# Shaping a minibinder against Immunity protein 53

The target is Immunity protein 53 from Actinomycetes, and the sequence used here may be a single domain of it. The site combines a helical surface, the edge of a strand and neighboring loops.

Target sequence: MDQATARQRWMQQHMTSWLRLAATLRSEGWEAQVTCEAAPVQVEGRLPSGERFYFRARHSDVSLGIGGEDPADIPEWEESESHEEASWLPATDGEAIIRRLALRYAGG

The starting binder, 72 residues long: SFTPVDQLIIRLFAALQRVPLSEFEDEGRKIAESMGFTDLKARPDPDNPDYVAVSFSKDGKTYRNSLLRLQN

Modelled complex:
Amino acid sequence: MDQATARQRWMQQHMTSWLRLAATLRSEGWEAQVTCEAAPVQVEGRLPSGERFYFRARHSDVSLGIGGEDPADIPEWEESESHEEASWLPATDGEAIIRRLALRYAGG
Amino acid sequence: SFTPVDQLIIRLFAALQRVPLSEFEDEGRKIAESMGFTDLKARPDPDNPDYVAVSFSKDGKTYRNSLLRLQN
């Protein structure tokens, strides 16, 4: 298998894994849409409780912002984490981060 | 389960790798219309030249996505 075909297959699997995460979140009452699959990874929507959220993974930073009327607004709550190669964040890592930070928001 | 938007994004990504960049907007428009979307626009992202910024509409909502174009 040549490198171009392997790279395309990998990227399709990466994109699909993020879309599946979004579908899983929706099944739990979230609104979630992937708007960019890599460099950066971007997901936006609403928590089950109704607050808007914006998730972004770029360079070495991952952040979840919650609140506001649209993604351009300054969020009412935001936390960031360092993550190596966040621009290409695997969906499994993204799921753990999104759930952890959303739980921290709800608990805090 | 994938939404119609998710399904369109998957098909647009595949088309972006398959057709020349100059033909992508017309091909993407055909795909989007076949799935009930309108007003598809596509242009290279001026800030990120490996990406194509797309927008499309359904039921009064406009959706935006950035799709990575892979090189050989």
């Amino acid at each position: 298998m040549d490198q171009a075909t392997a790279r395309q297959r990998w990227m399709q699997q990466h994109m699909t894994s993020w879309l599946r995460l979004a579908a899983t979140l929706r099944s739990e009452g979230w609104e979630a849409q992937v708007t960019c699959e890599a460099a950066p990874v971007q997901v936006e929507g609403r928590l089950p409780s109704g607050e808007r959220f914006y998730f972004r993974a770029r360079h070495s930073d991952v952040s979840l912002g919650i609140g506001g009327e649209d993604p351009a607004d300054i969020p009412e709550w935001e936390e960031s984490e360092s993550h190596e190669e966040a621009s290409w964040l695997p969906a499994t890592d993204g799921e753990a981060i999104i759930r952890r930070l959303a739980l921290r928001y709800a608990g805090g | 389960s994938f939404t119609p938007v998710d399904q369109l994004i998957i098909r647009l990504f595949a088309a972006l790798q398959r057709v020349p960049l100059s033909e992508f907007e017309d091909e993407g428009r055909k795909i989007a219309e076949s799935m009930g979307f309108t007003d598809l626009k596509a242009r290279p992202d001026p800030d990120n030249p490996d990406y194509v910024a797309v927008s499309f509409s359904k039921d009064g909502k406009t959706y935006r996505n950035s799709l990575l174009r892979l090189q050989n």

On the target, the helical surface runs from A4 to R26, the strand from Q33 to C36, and the loops contribute E37 to P40 and W88. The binder lays its N-terminus and first helix along the helical surface and its third strand beside the target's strand.

Every structure and effect on binding here comes from a computer model, not a measurement. In each trial, a script makes one change to the incumbent, the best design so far.

## The binder's first helix

Trial 1 makes the change F13N, after which the binder is predicted to match the incumbent in affinity. The binder's F13 rests against the target's M11, Q12 and M15. Asparagine keeps only M15 but adds a hydrogen bond to the target's E37, while the binder's L70 loses touch with the target's Q8. The new polar contact may offset the lost packing. F13 stays.

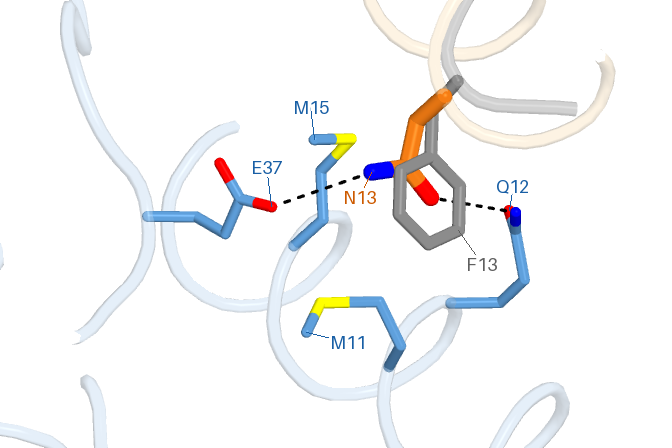
F13N beside the target's M11, Q12, M15 and E37, with the old side chain gray, the new one orange and target residues blue. Each close-up shows one of several predicted models, with close polar atoms joined by dashes; the text follows the consensus of the predictions, so the two can differ.

In silico, trial 2's A14P should raise affinity. Alanine only grazes the target's Q12, and proline brushes Q8 and Q12, but the backbone of the binder's I10 gains a hydrogen bond to the target's Q12. Proline has no amide hydrogen to offer the carbonyl four residues earlier in a helix, which may free that carbonyl for the target. A14P is carried forward.

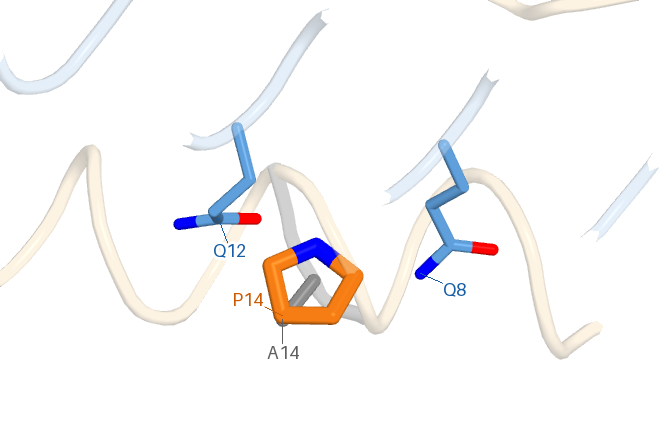
A14P with the target's Q8 and Q12.

Trial 3 gives the binder P4A, a comparable hit by prediction. Neither proline nor alanine makes lasting contact with the target from this spot near the start of the helix, so the interface has little to gain or lose. The incumbent keeps P4.

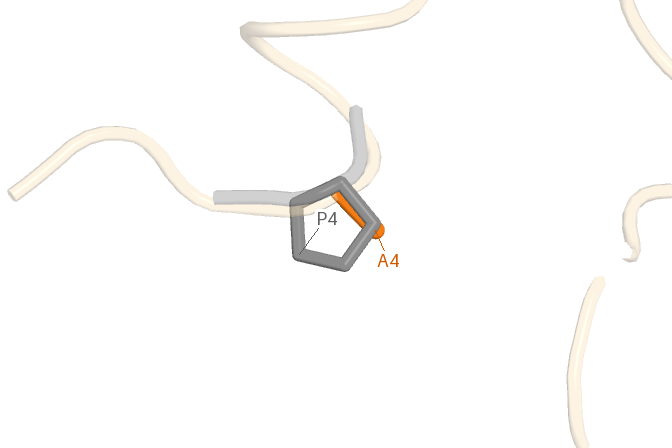
P4A, with no target residue close enough to be drawn.

## The third strand and the tail

After L70H in trial 4, the binder is expected to lose affinity. Leucine in its tail lies against the target's R7 and Q8. Histidine hydrogen bonds to R7 and sits against R7 and M11, and the binder's I9 picks up the target's M15. However, the backbone of the binder's Q71 loses its own bond to the target's R7. The new bond may simply replace an old one while giving up leucine's fit. L70 stays.

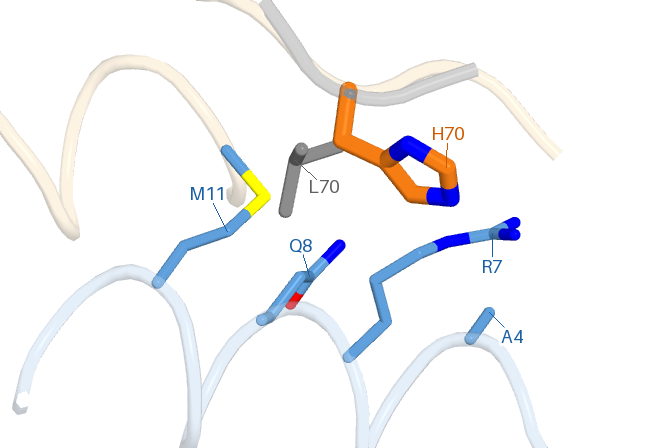
L70H among the target's A4, R7, Q8 and M11.

Trial 5's L67Q should, in the model, increase affinity. Both side chains only skim the target's E37, so the differences lie elsewhere. The binder's N65 trades packing against the target's T35 for hydrogen bonds to the T35 backbone and to E37, and the binder's F2 gains contact with the target's T16. The benefit seems indirect, perhaps a better seating of the strand. L67Q joins A14P in the incumbent.

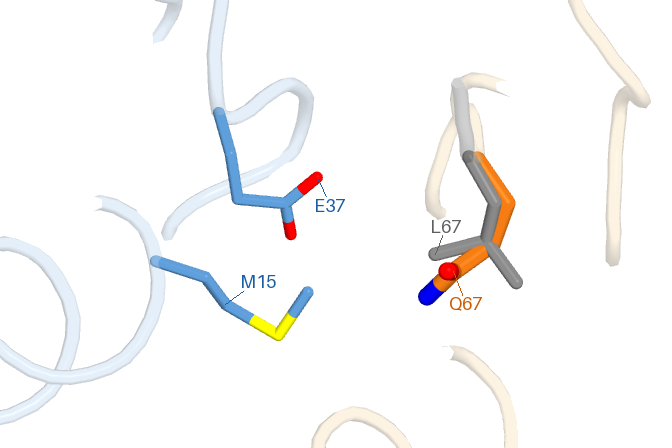
L67Q near the target's M15 and E37.

## Along the helical surface and the strand edge

The binder with P14N, trial 6, is a weaker predicted hit. Asparagine forms a hydrogen bond to the target's Q12, which proline only brushes. Across the interface, though, the binder's R64 loses a backbone bond to the target's Q33, and its N65 lets go of the target's E37. Proline's effect on backbone shape may matter more than a direct bond here. P14 stays.

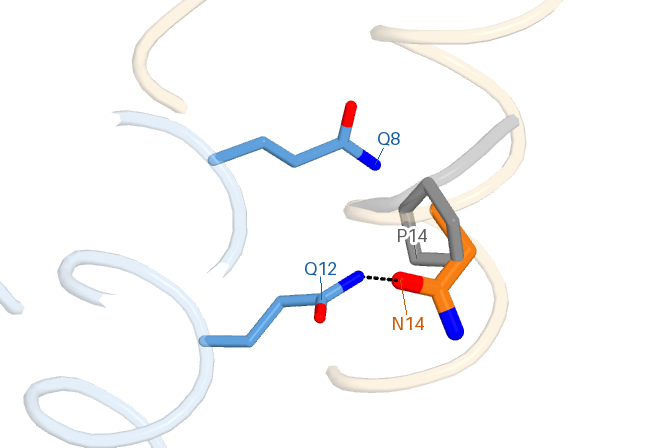
P14N with the target's Q8 and Q12.

After I10M in trial 7, computed affinity is level with the incumbent's. Methionine covers the target's L19 as isoleucine does, suggesting that either hydrophobic shape serves. The binder's F2 slips off the target's T16 and its R64 loses the bond to Q33, at no evident cost. I10 is retained.

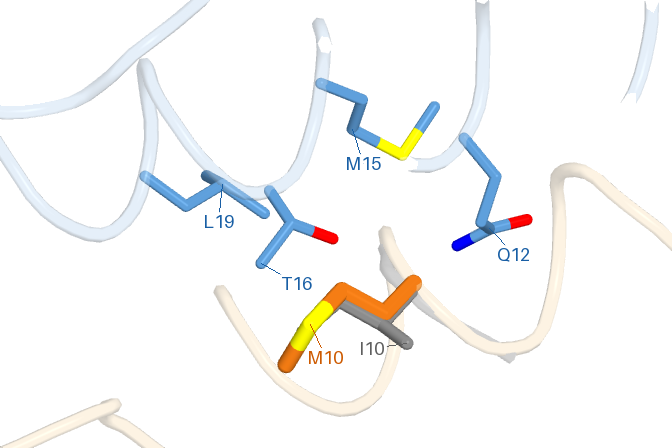
I10M facing the target's Q12, M15, T16 and L19.

In silico, trial 8's T3Y should lower affinity sharply. Threonine and tyrosine both lean on the target's R26. With tyrosine, the binder's I9 gains contact with the target's M15 and L19, but its N65 loses the bonds to the target's T35 backbone and E37. A bulky ring may nudge the helix at the strand's expense. Threonine is also good at capping the start of a helix, a role it could play here. T3 stays.

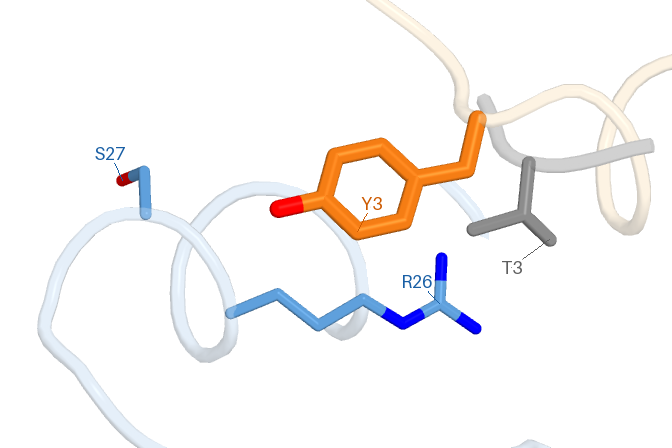
T3Y beside the target's R26 and S27.

Trial 9 brings Q67M, and the modelled hit is comparable to the incumbent. Methionine makes no persistent target contact, where glutamine skims E37. The binder's Y51 loses contact with the target's C36, and its R64 and N65 lose bonds to the target's Q33 and T35, respectively. Since methionine does about as well as glutamine, polarity is unlikely to explain the earlier gain over leucine. A chain without leucine's branching may be what helps. Q67 stays.

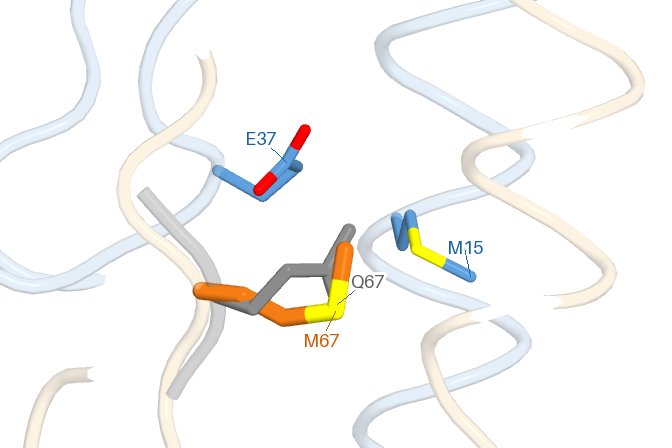
Q67M near the target's M15 and E37.

After trial 10's I9V, predicted affinity is about the same. Isoleucine lies at the fringe of the target's M15, L19, V34 and E37, and the shorter valine still brushes M15 and E37. The binder's F2 loses the target's T16. Such light contacts apparently leave room for a smaller side chain, and the incumbent keeps I9.

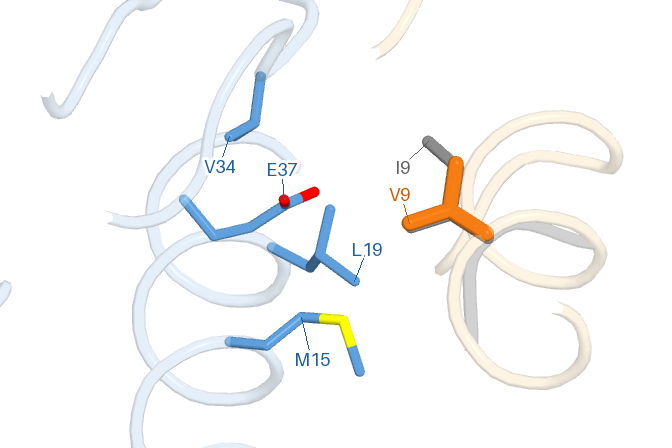
I9V with the target's M15, L19, V34 and E37.

In the model, Y51F in trial 11 should not alter affinity. Tyrosine, on the binder's second strand, rests on the target's C36 and A39 and hydrogen bonds to the backbone of A38 and A39. Phenylalanine keeps the packing without those bonds. The binder's N72 also meets the target's A4, while its R64 loses Q33. The hydroxyl seems dispensable, perhaps because its bonds only repay the cost of leaving water. Y51 stays.

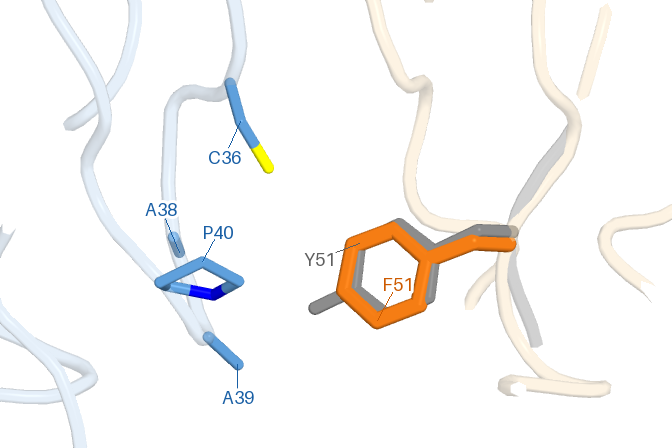
Y51F against the target's C36, A38, A39 and P40.

The binder with F13L, trial 12, is predicted to be a far weaker hit. Leucine touches the same target residues as phenylalanine: M11, Q12 and M15. The binder's I9 gains the target's M15, but its F2, R64 and N65 lose the target's T16, Q33 and E37, respectively. Size alone cannot explain this, since asparagine is tolerated. Leucine may fall between two workable options, offering neither the ring's broad face nor asparagine's bond to E37. F13 stays.

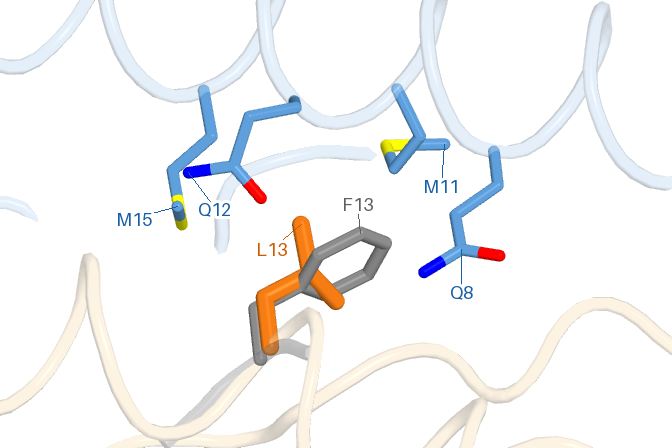
F13L among the target's Q8, M11, Q12 and M15.

## The N-terminus and the first helix

After S1Q in trial 13, the binder is expected to bind about as well as the incumbent. Serine only grazes the target's A23 and R26, while glutamine's backbone hydrogen bonds to R26. A bond from a mobile chain end is probably worth little. S1 is retained.

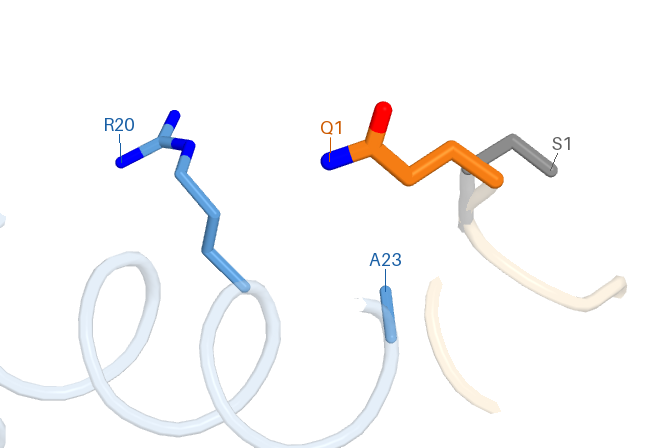
S1Q near the target's R20 and A23.

In silico, trial 14's F2R should greatly reduce affinity. Phenylalanine spreads across the target's T16, L19 and R20. Arginine gives up that packing and brings a positive charge close to R20, so lost burial and repulsion probably both contribute. The binder's N65 regains packing on the target's T35 but loses its bond to E37, and the binder's R64 loses Q33. F2 stays.

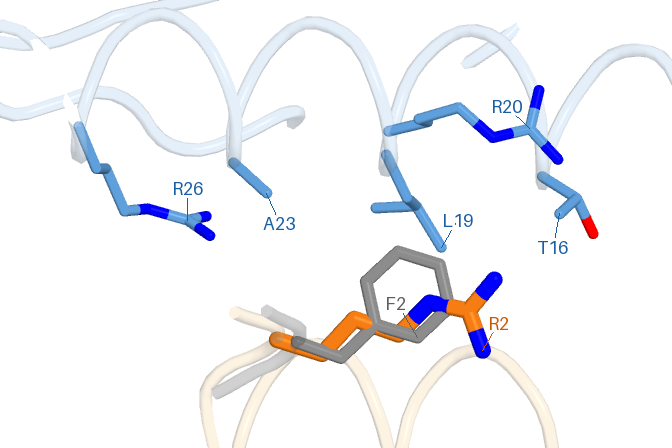
F2R with the target's T16, L19, R20, A23 and R26.

Trial 15's binder, with D6K, is a much weaker hit by prediction. Aspartate sits against the target's L19 and forms a salt bridge with R26. With lysine, the model cannot place the binder reliably, so there are no new contacts to read. Reversing the charge would remove the attraction to R26 and could add repulsion. D6 stays.

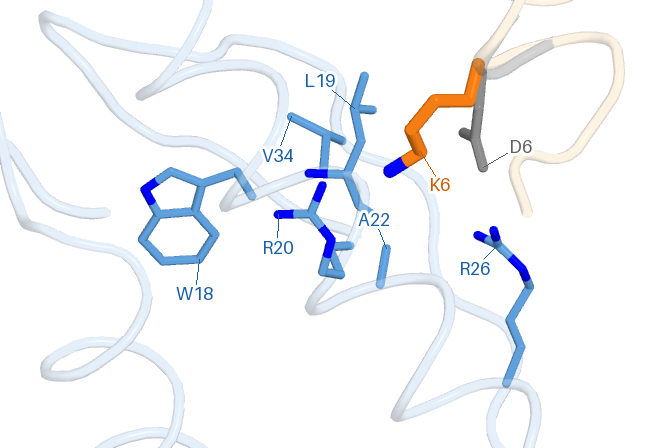
D6K laid onto the incumbent's pose, with target residues including L19, R20 and R26.

After P14A in trial 16, computed affinity falls steeply. This restores the starting alanine, now alongside Q67. Alanine brushes only the target's Q12, and the binder shifts position. Its I9 and R69 meet the target's M15 and M11, and its Q67 pairs backbones with the target's T35. Meanwhile, its R64 and N65 lose their bonds to the target's Q33, V34 and T35. As with asparagine, removing proline disturbs the distant strand, suggesting that proline helps set the whole docking geometry. P14 stays.

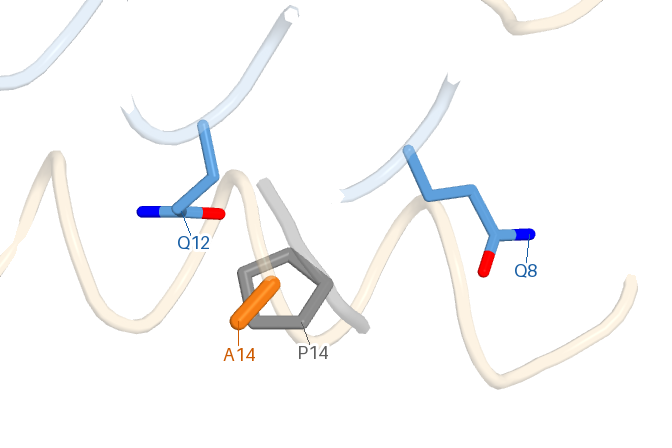
P14A with the target's Q8 and Q12.

In the model, trial 17's D6T should weaken binding severely. Threonine is neutral and cannot replace aspartate's salt bridge to the target's R26, and again no dependable bound arrangement emerges. Because both a neutral and a positive replacement fare badly, losing the negative charge is the likely common cause. D6 stays.

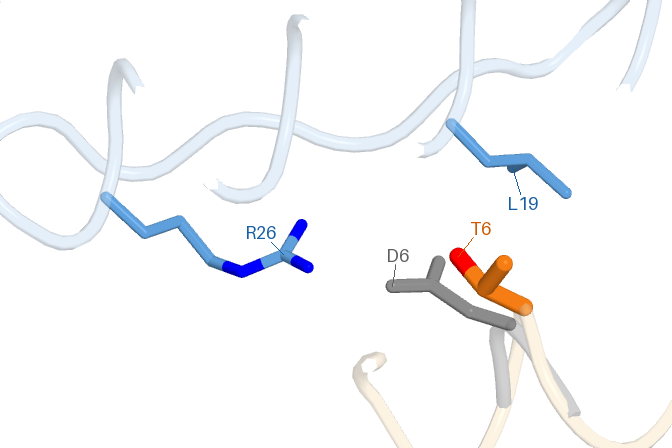
D6T laid onto the incumbent's pose, beside the target's L19 and R26.

The binder with F2S, trial 18, is a far weaker predicted hit, and the model is unsure where it sits. Serine is too small to cover the target's T16, L19 and R20 as phenylalanine does. It carries no charge, so losing the ring seems costly even without arginine's repulsion. F2 stays.

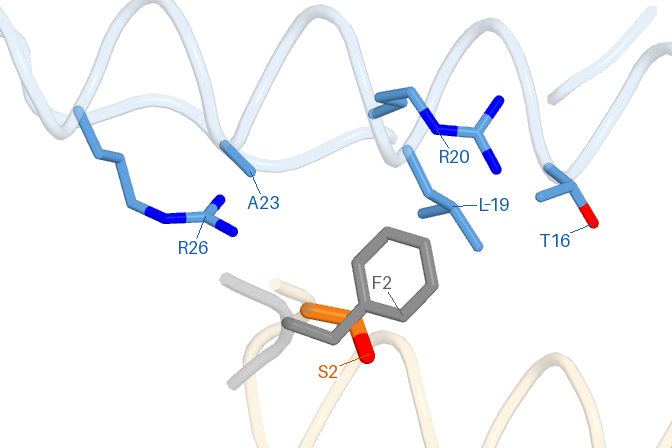
F2S laid onto the incumbent's pose, with the target's T16, L19, R20, A23 and R26.

After S1V in trial 19, the binder is predicted to lose affinity. Valine replaces serine's light touch on the target's A23 and R26 with a backbone bond to R26, and the binder's R64 loses its bond to Q33. Glutamine gains the same bond to R26, and the Q33 bond disappears harmlessly in other trials, so these contacts do not explain the loss. S1 stays.

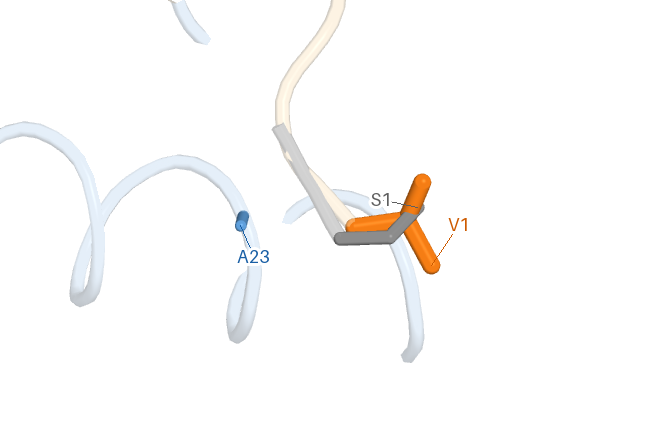
S1V beside the target's A23.

## The whole interface

The best design overall carries A14P and L67Q. It is predicted to bind far better than the start, and the model is confident about its interface.

Final sequence: SFTPVDQLIIRLFPALQRVPLSEFEDEGRKIAESMGFTDLKARPDPDNPDYVAVSFSKDGKTYRNSQLRLQN

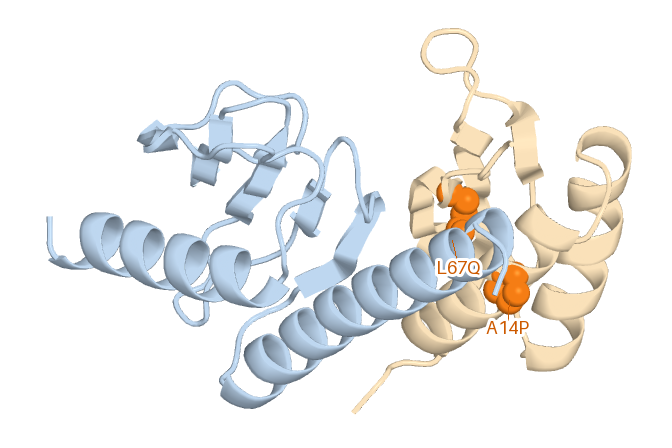
The final complex, with the target pale blue, the binder pale orange and the side chains that differ from the start as orange spheres.

The predictions favor a binder anchored around the target's L19, R20 and R26. That means an aromatic ring at binder position 2, a small threonine at 3 and a negative charge at 6 to meet R26. Further along the helix, isoleucine or methionine suits position 10, and phenylalanine or asparagine suits 13, facing the target's M15.

They also favor proline at binder position 14 and glutamine or methionine at 67. These barely reach the target but appear to help seat the binder, whose R64, N65 and S66 hydrogen bond along the target's Q33 to E37. Leucine is preferred to histidine at binder position 70, against the target's R7 and Q8. Binder positions 4, 9 and 51 tolerate the modest changes tried, and position 1 accepts serine or glutamine.

The things to avoid in the binder, by these predictions, are positive charge at 2 or 6, losing the ring at 2 or the acid at 6, a bulky ring at 3, leucine at 13 or 67, valine at 1, and giving up the proline at 14.